A patch of protein surface that mixes aromatic and aliphatic side chains with charged groups and exposed backbone poses a chemical problem: a binder has to cover the greasy parts while compensating any polar group it strips of water. Here the patch belongs to a YbjN domain-containing protein from a Chloroflexota bacterium, and the binder is a nanobody.

Target sequence: MSKLDPFLEHLRFLGYEVQPDEQYVRAYHPTRWNLLVREFRGGVLFTTFLGGSAYAKQHPEAYLALINALNRGATVARFYADKDNDLVMEAYWPGPYDRESFAQFMDLWDEDTREHLVQQRDAPRFFE

Starting nanobody: QVQLQESGGGLVQAGGSLRLSCAASGTLPRFDYVGWYRQAPGKERELVAGINSIGLTSYADSVKSRFTISRDNAKNTVYLQMNSLKPEDTAVYYCAASENLARRGFYWGQGTQVTVSS

Folding the sequences together gives this model.
């Protein structure tokens, strides 16, 4: 049985449609961020990508200030822009699955990546 | 194969309304972003409105408060409600979607003509 299996079952319980791929799993949700899930360094890595807009390219200082604010407010997630100016949001789970702890982790992930993002000034203009 | 199909274009008088629809093959939640773009003759294609998978929306300044983008996952459809239409809104309107986890770039529809007469 894969190390991922209990995490994937929990994601299905939350309403994700889980689809395996060659090296990782894609999890889709109608109202939550879609997730890339993979084993990484003995634990589990959860990643979401947002496309950086033309506005983000035209306002690099404001974009970096937004990313810094997201990191400062985050509990479990980290945020950075890649070489194409896309936002990477990700969090690492180092240990074995635990139902209650993972439920709390997913709540904090949603808070870090969704609730805090929508609170940022002009946030929708930076992403596509 | 991903396919996007626009509908709802046509001829309308200034001040009128139209609702454009973008129907996606497969399941809409796989698209992290869906946008409406438009191109008038002799002009570059421009973003009109976009919506992401959590429902955040963005608008071009020229259409803000007049146009509304919305998403219906059960119907695999994204809508653009266009109110208070002006002759300068005349263009071909395109639906585009991205599947960011697949890192495959944008898929484009064929476009639907909107013509606003004065």
């Amino acid at each position: 049985m894969s190390k991922l299996d209990p995490f994937l079952e929990h994601l299905r319980f939350l309403g994700y449609e889980v689809q395996p791929d060659e090296q990782y799993v894609r999890a889709y949700h109608p109202t939550r961020w879609n997730l890339l899930v993979r084993e990484f360094r003995g634990g589990v890595l959860f990643t979401t990508f947002l496309g950086g807009s033309a506005y983000a390219k035209q306002h690099p200082e404001a974009y970096l200030a937004l990313i810094n604010a997201l990191n400062r407010g985050a509990t479990v997630a980290r945020f950075y822009a890649d070489k194409d100016n896309d936002l990477v949001m990700e969090a690492y789970w180092p240990g074995p699955y635990d139902r209650e702890s993972f439920a709390q982790f997913m709540d904090l992930w949603d808070e870090d990546t969704r609730e805090h993002l929508v609170q940022q000034r002009d946030a929708p203009r930076f992403f596509e | 194969q991903v396919q996007l199909q626009e509908s709802g274009g046509g001829l309308v008088q200034a001040g009128g309304s139209l609702r454009l629809s973008c129907a996606a093959s497969g399941t809409l939640p796989r698209f992290d972003y869906v946008g409406w773009y438009r191109q008038a003759p002799g002009k570059e294609r421009e973003l009109v409105a976009g919506i992401n998978s959590i429902g955040l929306t963005s608008y071009a300044d020229s259409v803000k408060s007049r146009f509304t983008i919305s998403r219906d996952n059960a119907k695999n459809t994204v809508y653009l409600q266009m109110n208070s239409l002006k002759p300068e809104d005349t263009a071909v309107y395109y639906c585009a979607a991205s599947e960011n986890l697949a890192r495959r770039g944008f898929y484009w529809g064929q476009g639907t003509q909107v013509t606003v007469s004065s």

Every structure and every shift in binding below comes from prediction, not measurement. Residues are numbered sequentially along each chain, without an antibody numbering scheme. Each candidate is made from, and compared with, the best design so far, called the parent.

The binder's Leu56, in CDR2, rests against Val118 in a target helix. What does L56M do?

Computed binding goes up, and this candidate becomes the parent. Met56 reaches the target's Pro124 and Phe127, while the binder's framework residue Asn73 stops leaning on target Pro30. A longer, flexible side chain that is still nonpolar probably fits this hydrophobic stretch better.

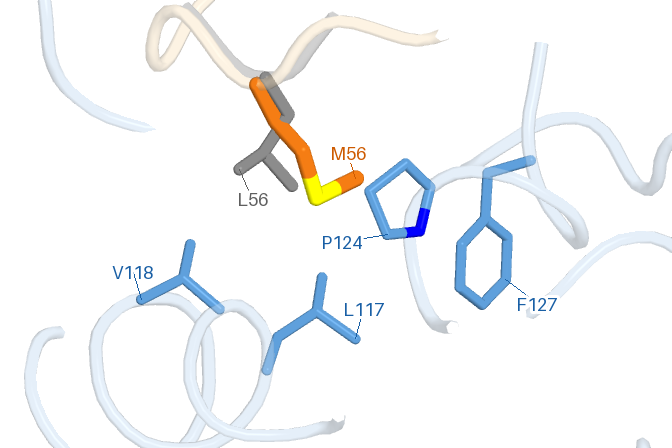
L56M is shown with the old side chain in gray, the new one in orange, and target Leu117, Val118, Pro124 and Phe127 in blue. Throughout, dashed lines are the polar contacts of just the one model drawn; the description keeps to bonds found in a majority of the models.

Asn52, also in CDR2, touches the target's Trp33. How does N52E fare?

It is predicted to impair binding severely, and the parent stays. No reliable model of the complex emerges. A plausible cause is the cost of pulling a carboxylate out of water and placing it beside the target's Trp33, Leu50 and Phe127.

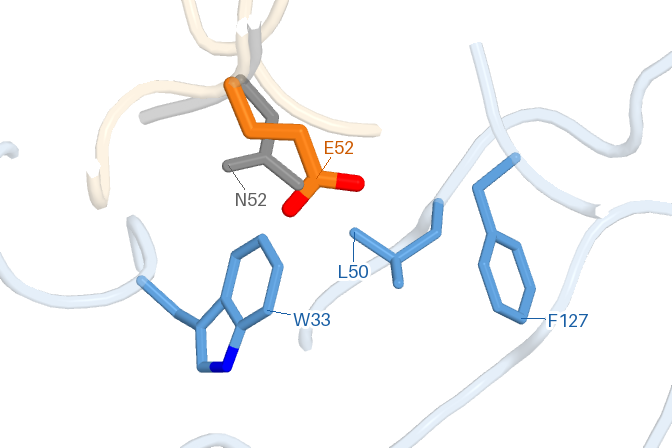
N52E is laid onto the parent's pose beside target Trp33, Leu50 and Phe127.

Ile54 of CDR2 nestles against the target's Arg32, Trp33 and Arg114. What follows from I54M?

Computed binding goes down sharply, so Ile54 is kept. The candidate cannot be placed with confidence, which leaves no contacts to explain the loss. The site may need the compact, branched shape of isoleucine, with hydrophobicity alone being insufficient.

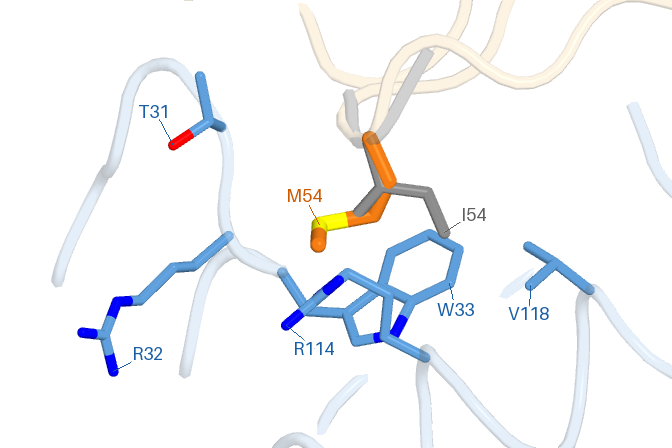
I54M is overlaid on the parent's pose among target Thr31, Arg32, Trp33, Arg114 and Val118.

What happens when N52F puts an aromatic ring where the binder's Asn52 meets the target's Trp33?

The change is predicted to improve binding, and it joins L56M in the parent. Phe52 keeps the Trp33 contact and adds target Leu50, Phe127 and Glu128. Elsewhere, binder Met56 picks up target Val118, and binder Leu101 picks up target Leu36. The ring seems to fill a largely nonpolar hollow for which asparagine is too small and glutamate too polar.

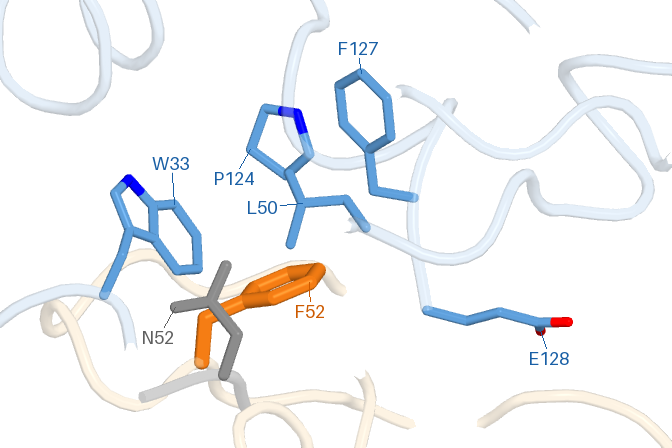
N52F appears with target Trp33, Leu50, Pro124, Phe127 and Glu128.

Glu99 in CDR3 has no consistent contact with the target. What is the effect of shortening it with E99D?

Computed binding is about the same, and the change is not adopted. Asp99 only grazes the target's Tyr28. Other contacts come and go: binder Phe52, for example, gains target Pro124 but loses Leu50 and Glu128. Neither acid appears to contribute much here.

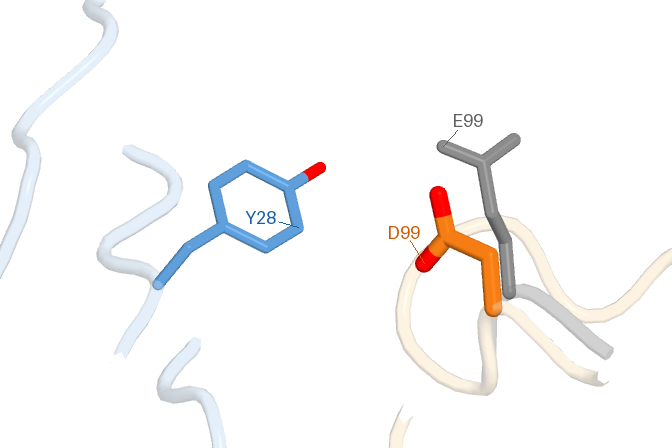
E99D is drawn next to target Tyr28.

The binder's Phe52 lies against the target's Trp33, Leu50, Phe127 and Glu128. What comes of adding a hydroxyl with F52Y?

Computed binding goes down, so phenylalanine stays. Tyr52 still touches Trp33, Leu50 and Phe127, and it hydrogen-bonds to the target backbone at Phe127 and Glu128. Polar contacts in CDR1 rearrange, and binder Ser58 loses target Pro124. The new hydrogen bonds may not repay the cost of dehydrating the hydroxyl and making room for it.

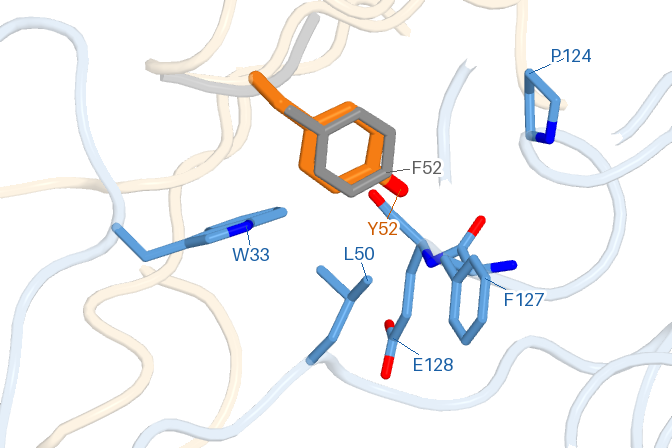
F52Y is shown among target Trp33, Leu50, Pro124, Phe127 and Glu128.

Ser58 of CDR2 sits against the target's Pro124. How does S58N compare?

Predicted binding is essentially unchanged, and the parent keeps serine. Asn58 touches target Arg125 as well as Pro124. The position apparently accepts either small polar residue, and an added contact need not bring added stability.

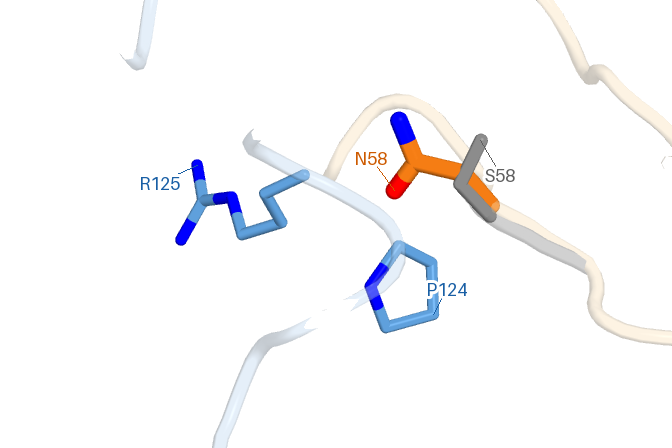
S58N appears beside target Pro124 and Arg125.

Tyr33 in the binder's CDR1 leans on the target's Glu128. What does Y33E bring?

A large drop in computed binding follows, and the change is discarded. No dependable pose is found. The likely trouble is repulsion between the new carboxylate and Glu128, perhaps worsened by the loss of nonpolar surface.

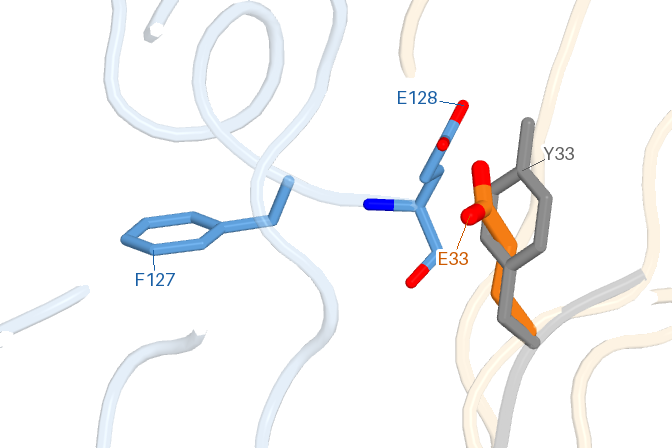
Y33E is laid onto the parent's pose near target Phe127 and Glu128.

In the current parent, Arg30 of CDR1 lies along the target's Tyr28. What happens with R30V?

Computed binding holds roughly steady, and the parent is retained. Val30 also touches Tyr28, which suggests that this contact relies on the hydrocarbon part of a side chain more than on its charge.

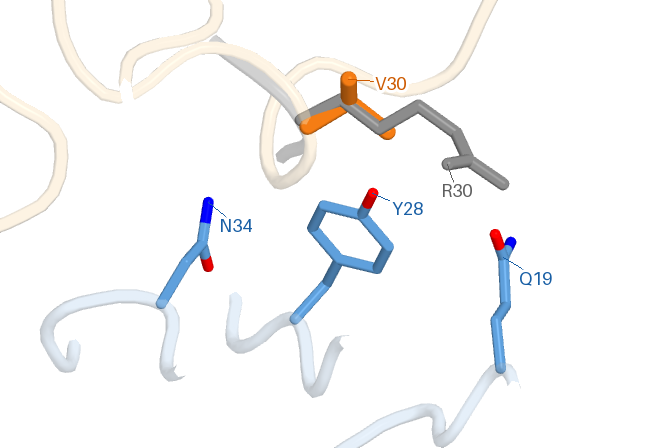
R30V is drawn with target Gln19, Tyr28 and Asn34.

Phe106 in CDR3 is another neighbor of the target's Glu128. How does F106L turn out?

It makes little difference to predicted binding and is not carried forward. Leu106 maintains the contact with Glu128, and binder Phe52 gains one with target Pro124. Nonpolar bulk seems sufficient here, with or without a ring.

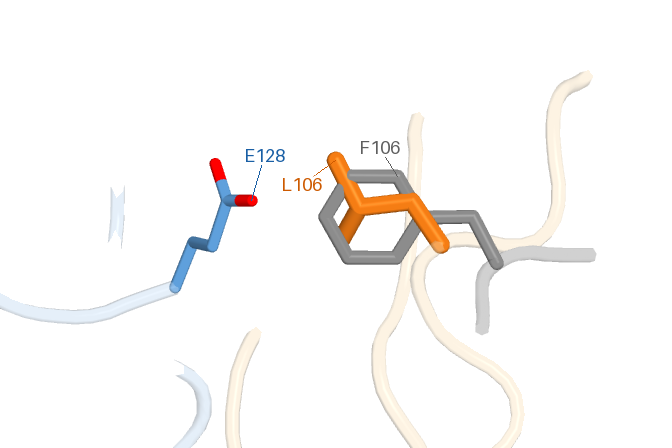
F106L is shown next to target Glu128.

The binder's Pro29, in CDR1, touches target Pro30 and hydrogen-bonds through its backbone to target Asn34. What results from P29Q?

Computed binding stays about level, so proline remains. Gln29 preserves the backbone bond and spreads across the target's Tyr28, His29 and Pro30. The wider contact may be offset by the loss of proline's rigidity, or it may simply be worth little.

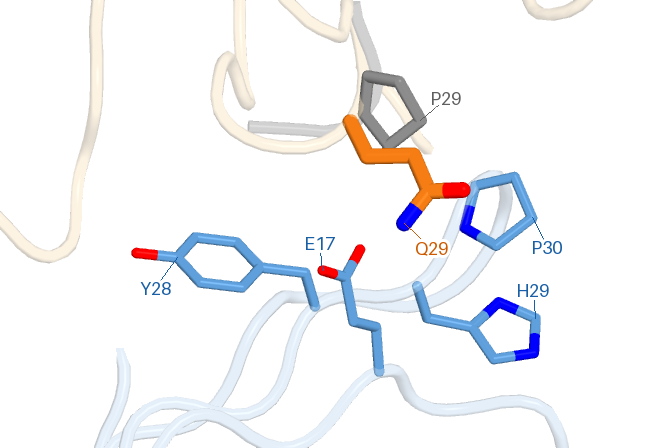
P29Q appears with target Glu17, Tyr28, His29 and Pro30.

Asn100 of CDR3 rests on Phe49, in a target strand, and hydrogen-bonds to its backbone. What does swapping amide for acid with N100D do?

It is predicted to impair binding greatly, and Asn100 stays. The nanobody adopts a different pose, in which Asp100 forms a salt bridge with target Arg26. Asparagine's side chain can donate a hydrogen bond and aspartate's cannot, so the change probably removes an anchor to the strand. The new salt bridge evidently does not make up for it.

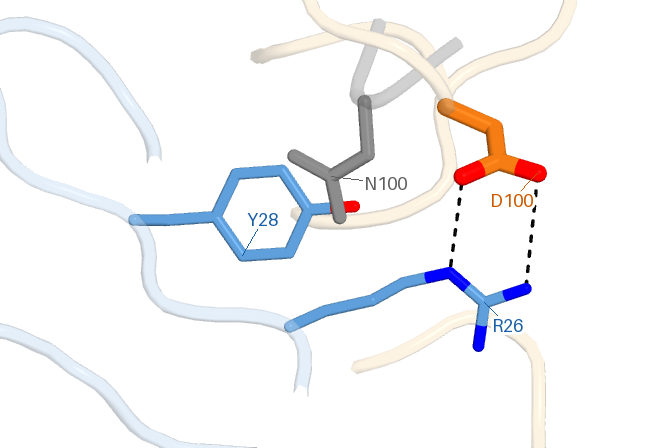
N100D is shown with target Arg26 and Tyr28, with the parent laid onto the candidate's pose.

Binder Arg30 contacts target Tyr28. In CDR2, Ser53 skims the target loop from Pro30 to Trp33, and Thr57 just brushes target Pro124. How does R30A/S53E/T57I fare?

Computed binding goes down steeply, and none of the changes is kept. No trustworthy complex is modelled, and the blame cannot be assigned to any single change. Glu53 might crowd the target loop, or Ala30 might be too short to cover Tyr28, but Ile57 could also contribute.

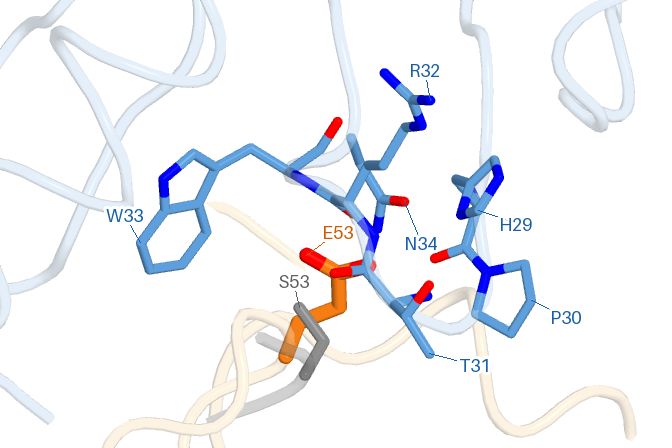
S53E is overlaid on the parent's pose beside target residues His29 through Asn34.

In CDR1, Asp32 hydrogen-bonds to target Asn34 and Tyr33 touches target Glu128, while Glu99 in CDR3 lacks a steady partner. How does D32N/Y33I/E99M fare?

Together the changes are predicted to improve binding, and all pass into the parent. Asn32 hydrogen-bonds to the target backbone at Arg32 and Asn34 and lies against target Trp33 and Asn34. Ile33 keeps the Glu128 contact. Met99 settles on target Tyr28, and its backbone bonds to Asn34.

Nearby, binder Arg30 gains a salt bridge with target Glu17 and a backbone bond to Asn34, and binder Asn100 adds a backbone-to-backbone bond with target Phe49. Binder Pro29 loses its hold on Pro30 and Asn34, and Phe52 no longer touches Glu128. Trading acids for neutral side chains may let the loops seat more closely, though no change can be credited alone.

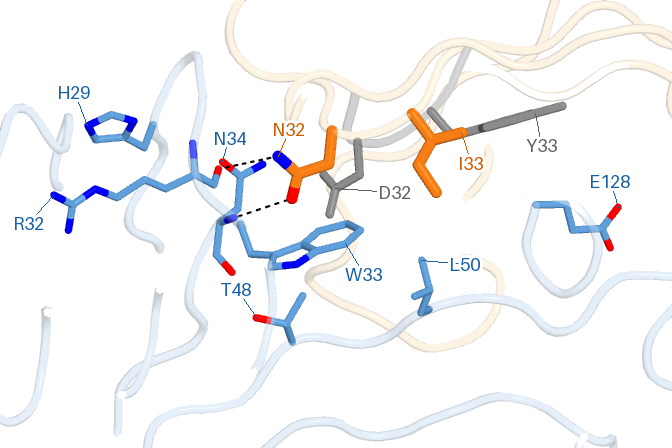
D32N/Y33I is drawn with target His29, Arg32, Trp33, Asn34, Thr48, Leu50 and Glu128.

The binder's Arg30 now pairs with target Glu17, lies on Tyr28 and bonds through its backbone to Asn34. What is the effect of R30S?

Computed binding goes down, and arginine is kept. Ser30 retains the backbone bond and touches target His29, but gives up Glu17 and Tyr28, although binder Pro29 now reaches Tyr28. From this candidate alone, either the lost charge or the lost packing could be responsible.

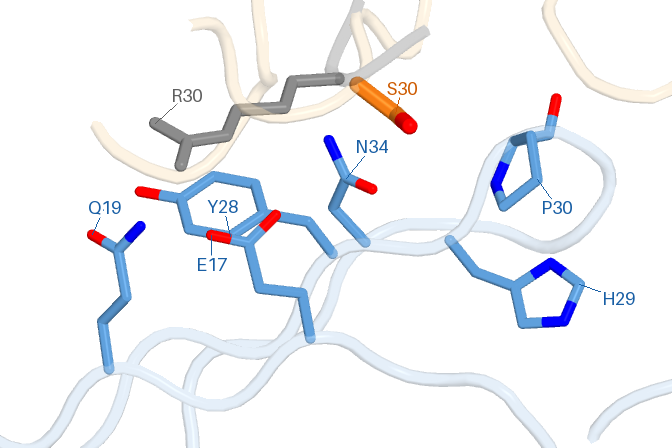
R30S appears among target Glu17, Gln19, Tyr28, His29, Pro30 and Asn34.

Starting from the same Arg30, with its contacts to target Glu17, Tyr28 and Asn34, what does R30Y do?

Predicted binding is much the same, so the parent stands. Tyr30 lacks the salt bridge but keeps the Tyr28 contact and the backbone bond to Asn34. Taken with serine, and with valine in an earlier parent, this suggests that covering Tyr28 matters more than pairing with Glu17.

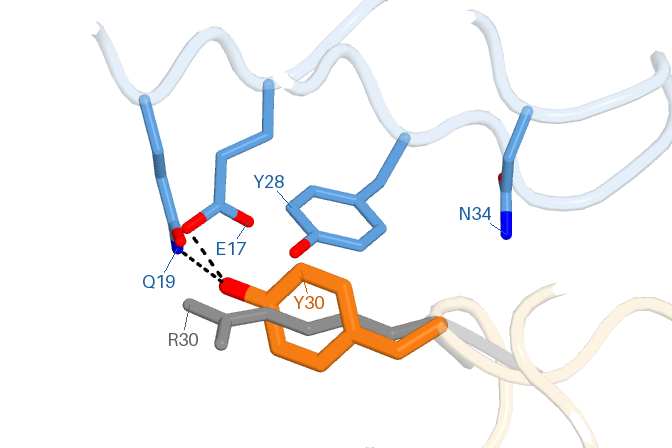
R30Y is shown with target Glu17, Gln19, Tyr28 and Asn34.

The best design overall carries D32N/Y33I/N52F/L56M/E99M. Its computed binding is far better than that of the starting nanobody, and its interface is predicted with confidence.

Final nanobody: QVQLQESGGGLVQAGGSLRLSCAASGTLPRFNIVGWYRQAPGKERELVAGIFSIGMTSYADSVKSRFTISRDNAKNTVYLQMNSLKPEDTAVYYCAASMNLARRGFYWGQGTQVTVSS

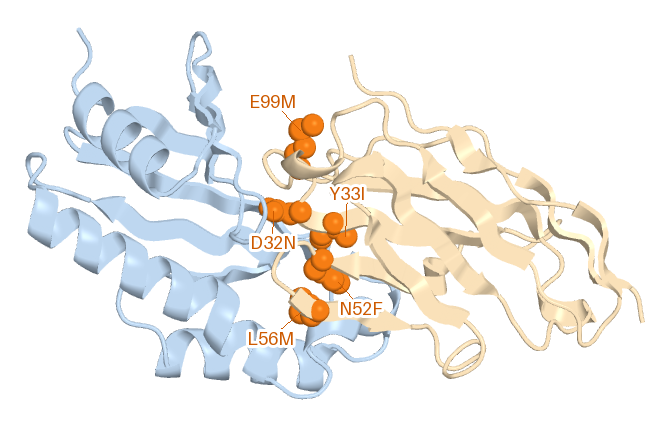
The whole final complex is shown with the target in pale blue, the binder in pale orange and the side chains that differ from the start as orange spheres.

The predictions favor a binder whose CDR2 presents well-fitted nonpolar side chains: phenylalanine at 52 against target Phe127, isoleucine at 54 against target Arg32, Trp33 and Arg114, and methionine at 56 over target Leu117, Val118 and Pro124. They also favor neutral amides facing exposed backbone, with binder Asn100 at target Phe49 and binder Asn32 at target Arg32 and Asn34. Asn32 is supported only as part of a set with Ile33 and Met99. Binder position 30 does best with enough side chain to cover target Tyr28, while positions 29, 58 and 106 tolerate the substitutes tried.

The final model also uses binder residues that no candidate tests. Leu101 lies among target Arg26, Tyr28 and Asn34 to Leu36, and Tyr37 hydrogen-bonds to target Glu128. Salt bridges join Arg103 to target Asp82, Arg104 to target Asp86 and Glu128, and Asp61 to target Arg125.

The predictions argue against acids at binder positions 33, 52 and 100, tyrosine at 52, methionine at 54, serine at 30 and the combination R30A/S53E/T57I. On this target they reward close nonpolar fit and suitable partners for the backbone, and an extra hydrogen bond or salt bridge does not by itself guarantee better computed binding.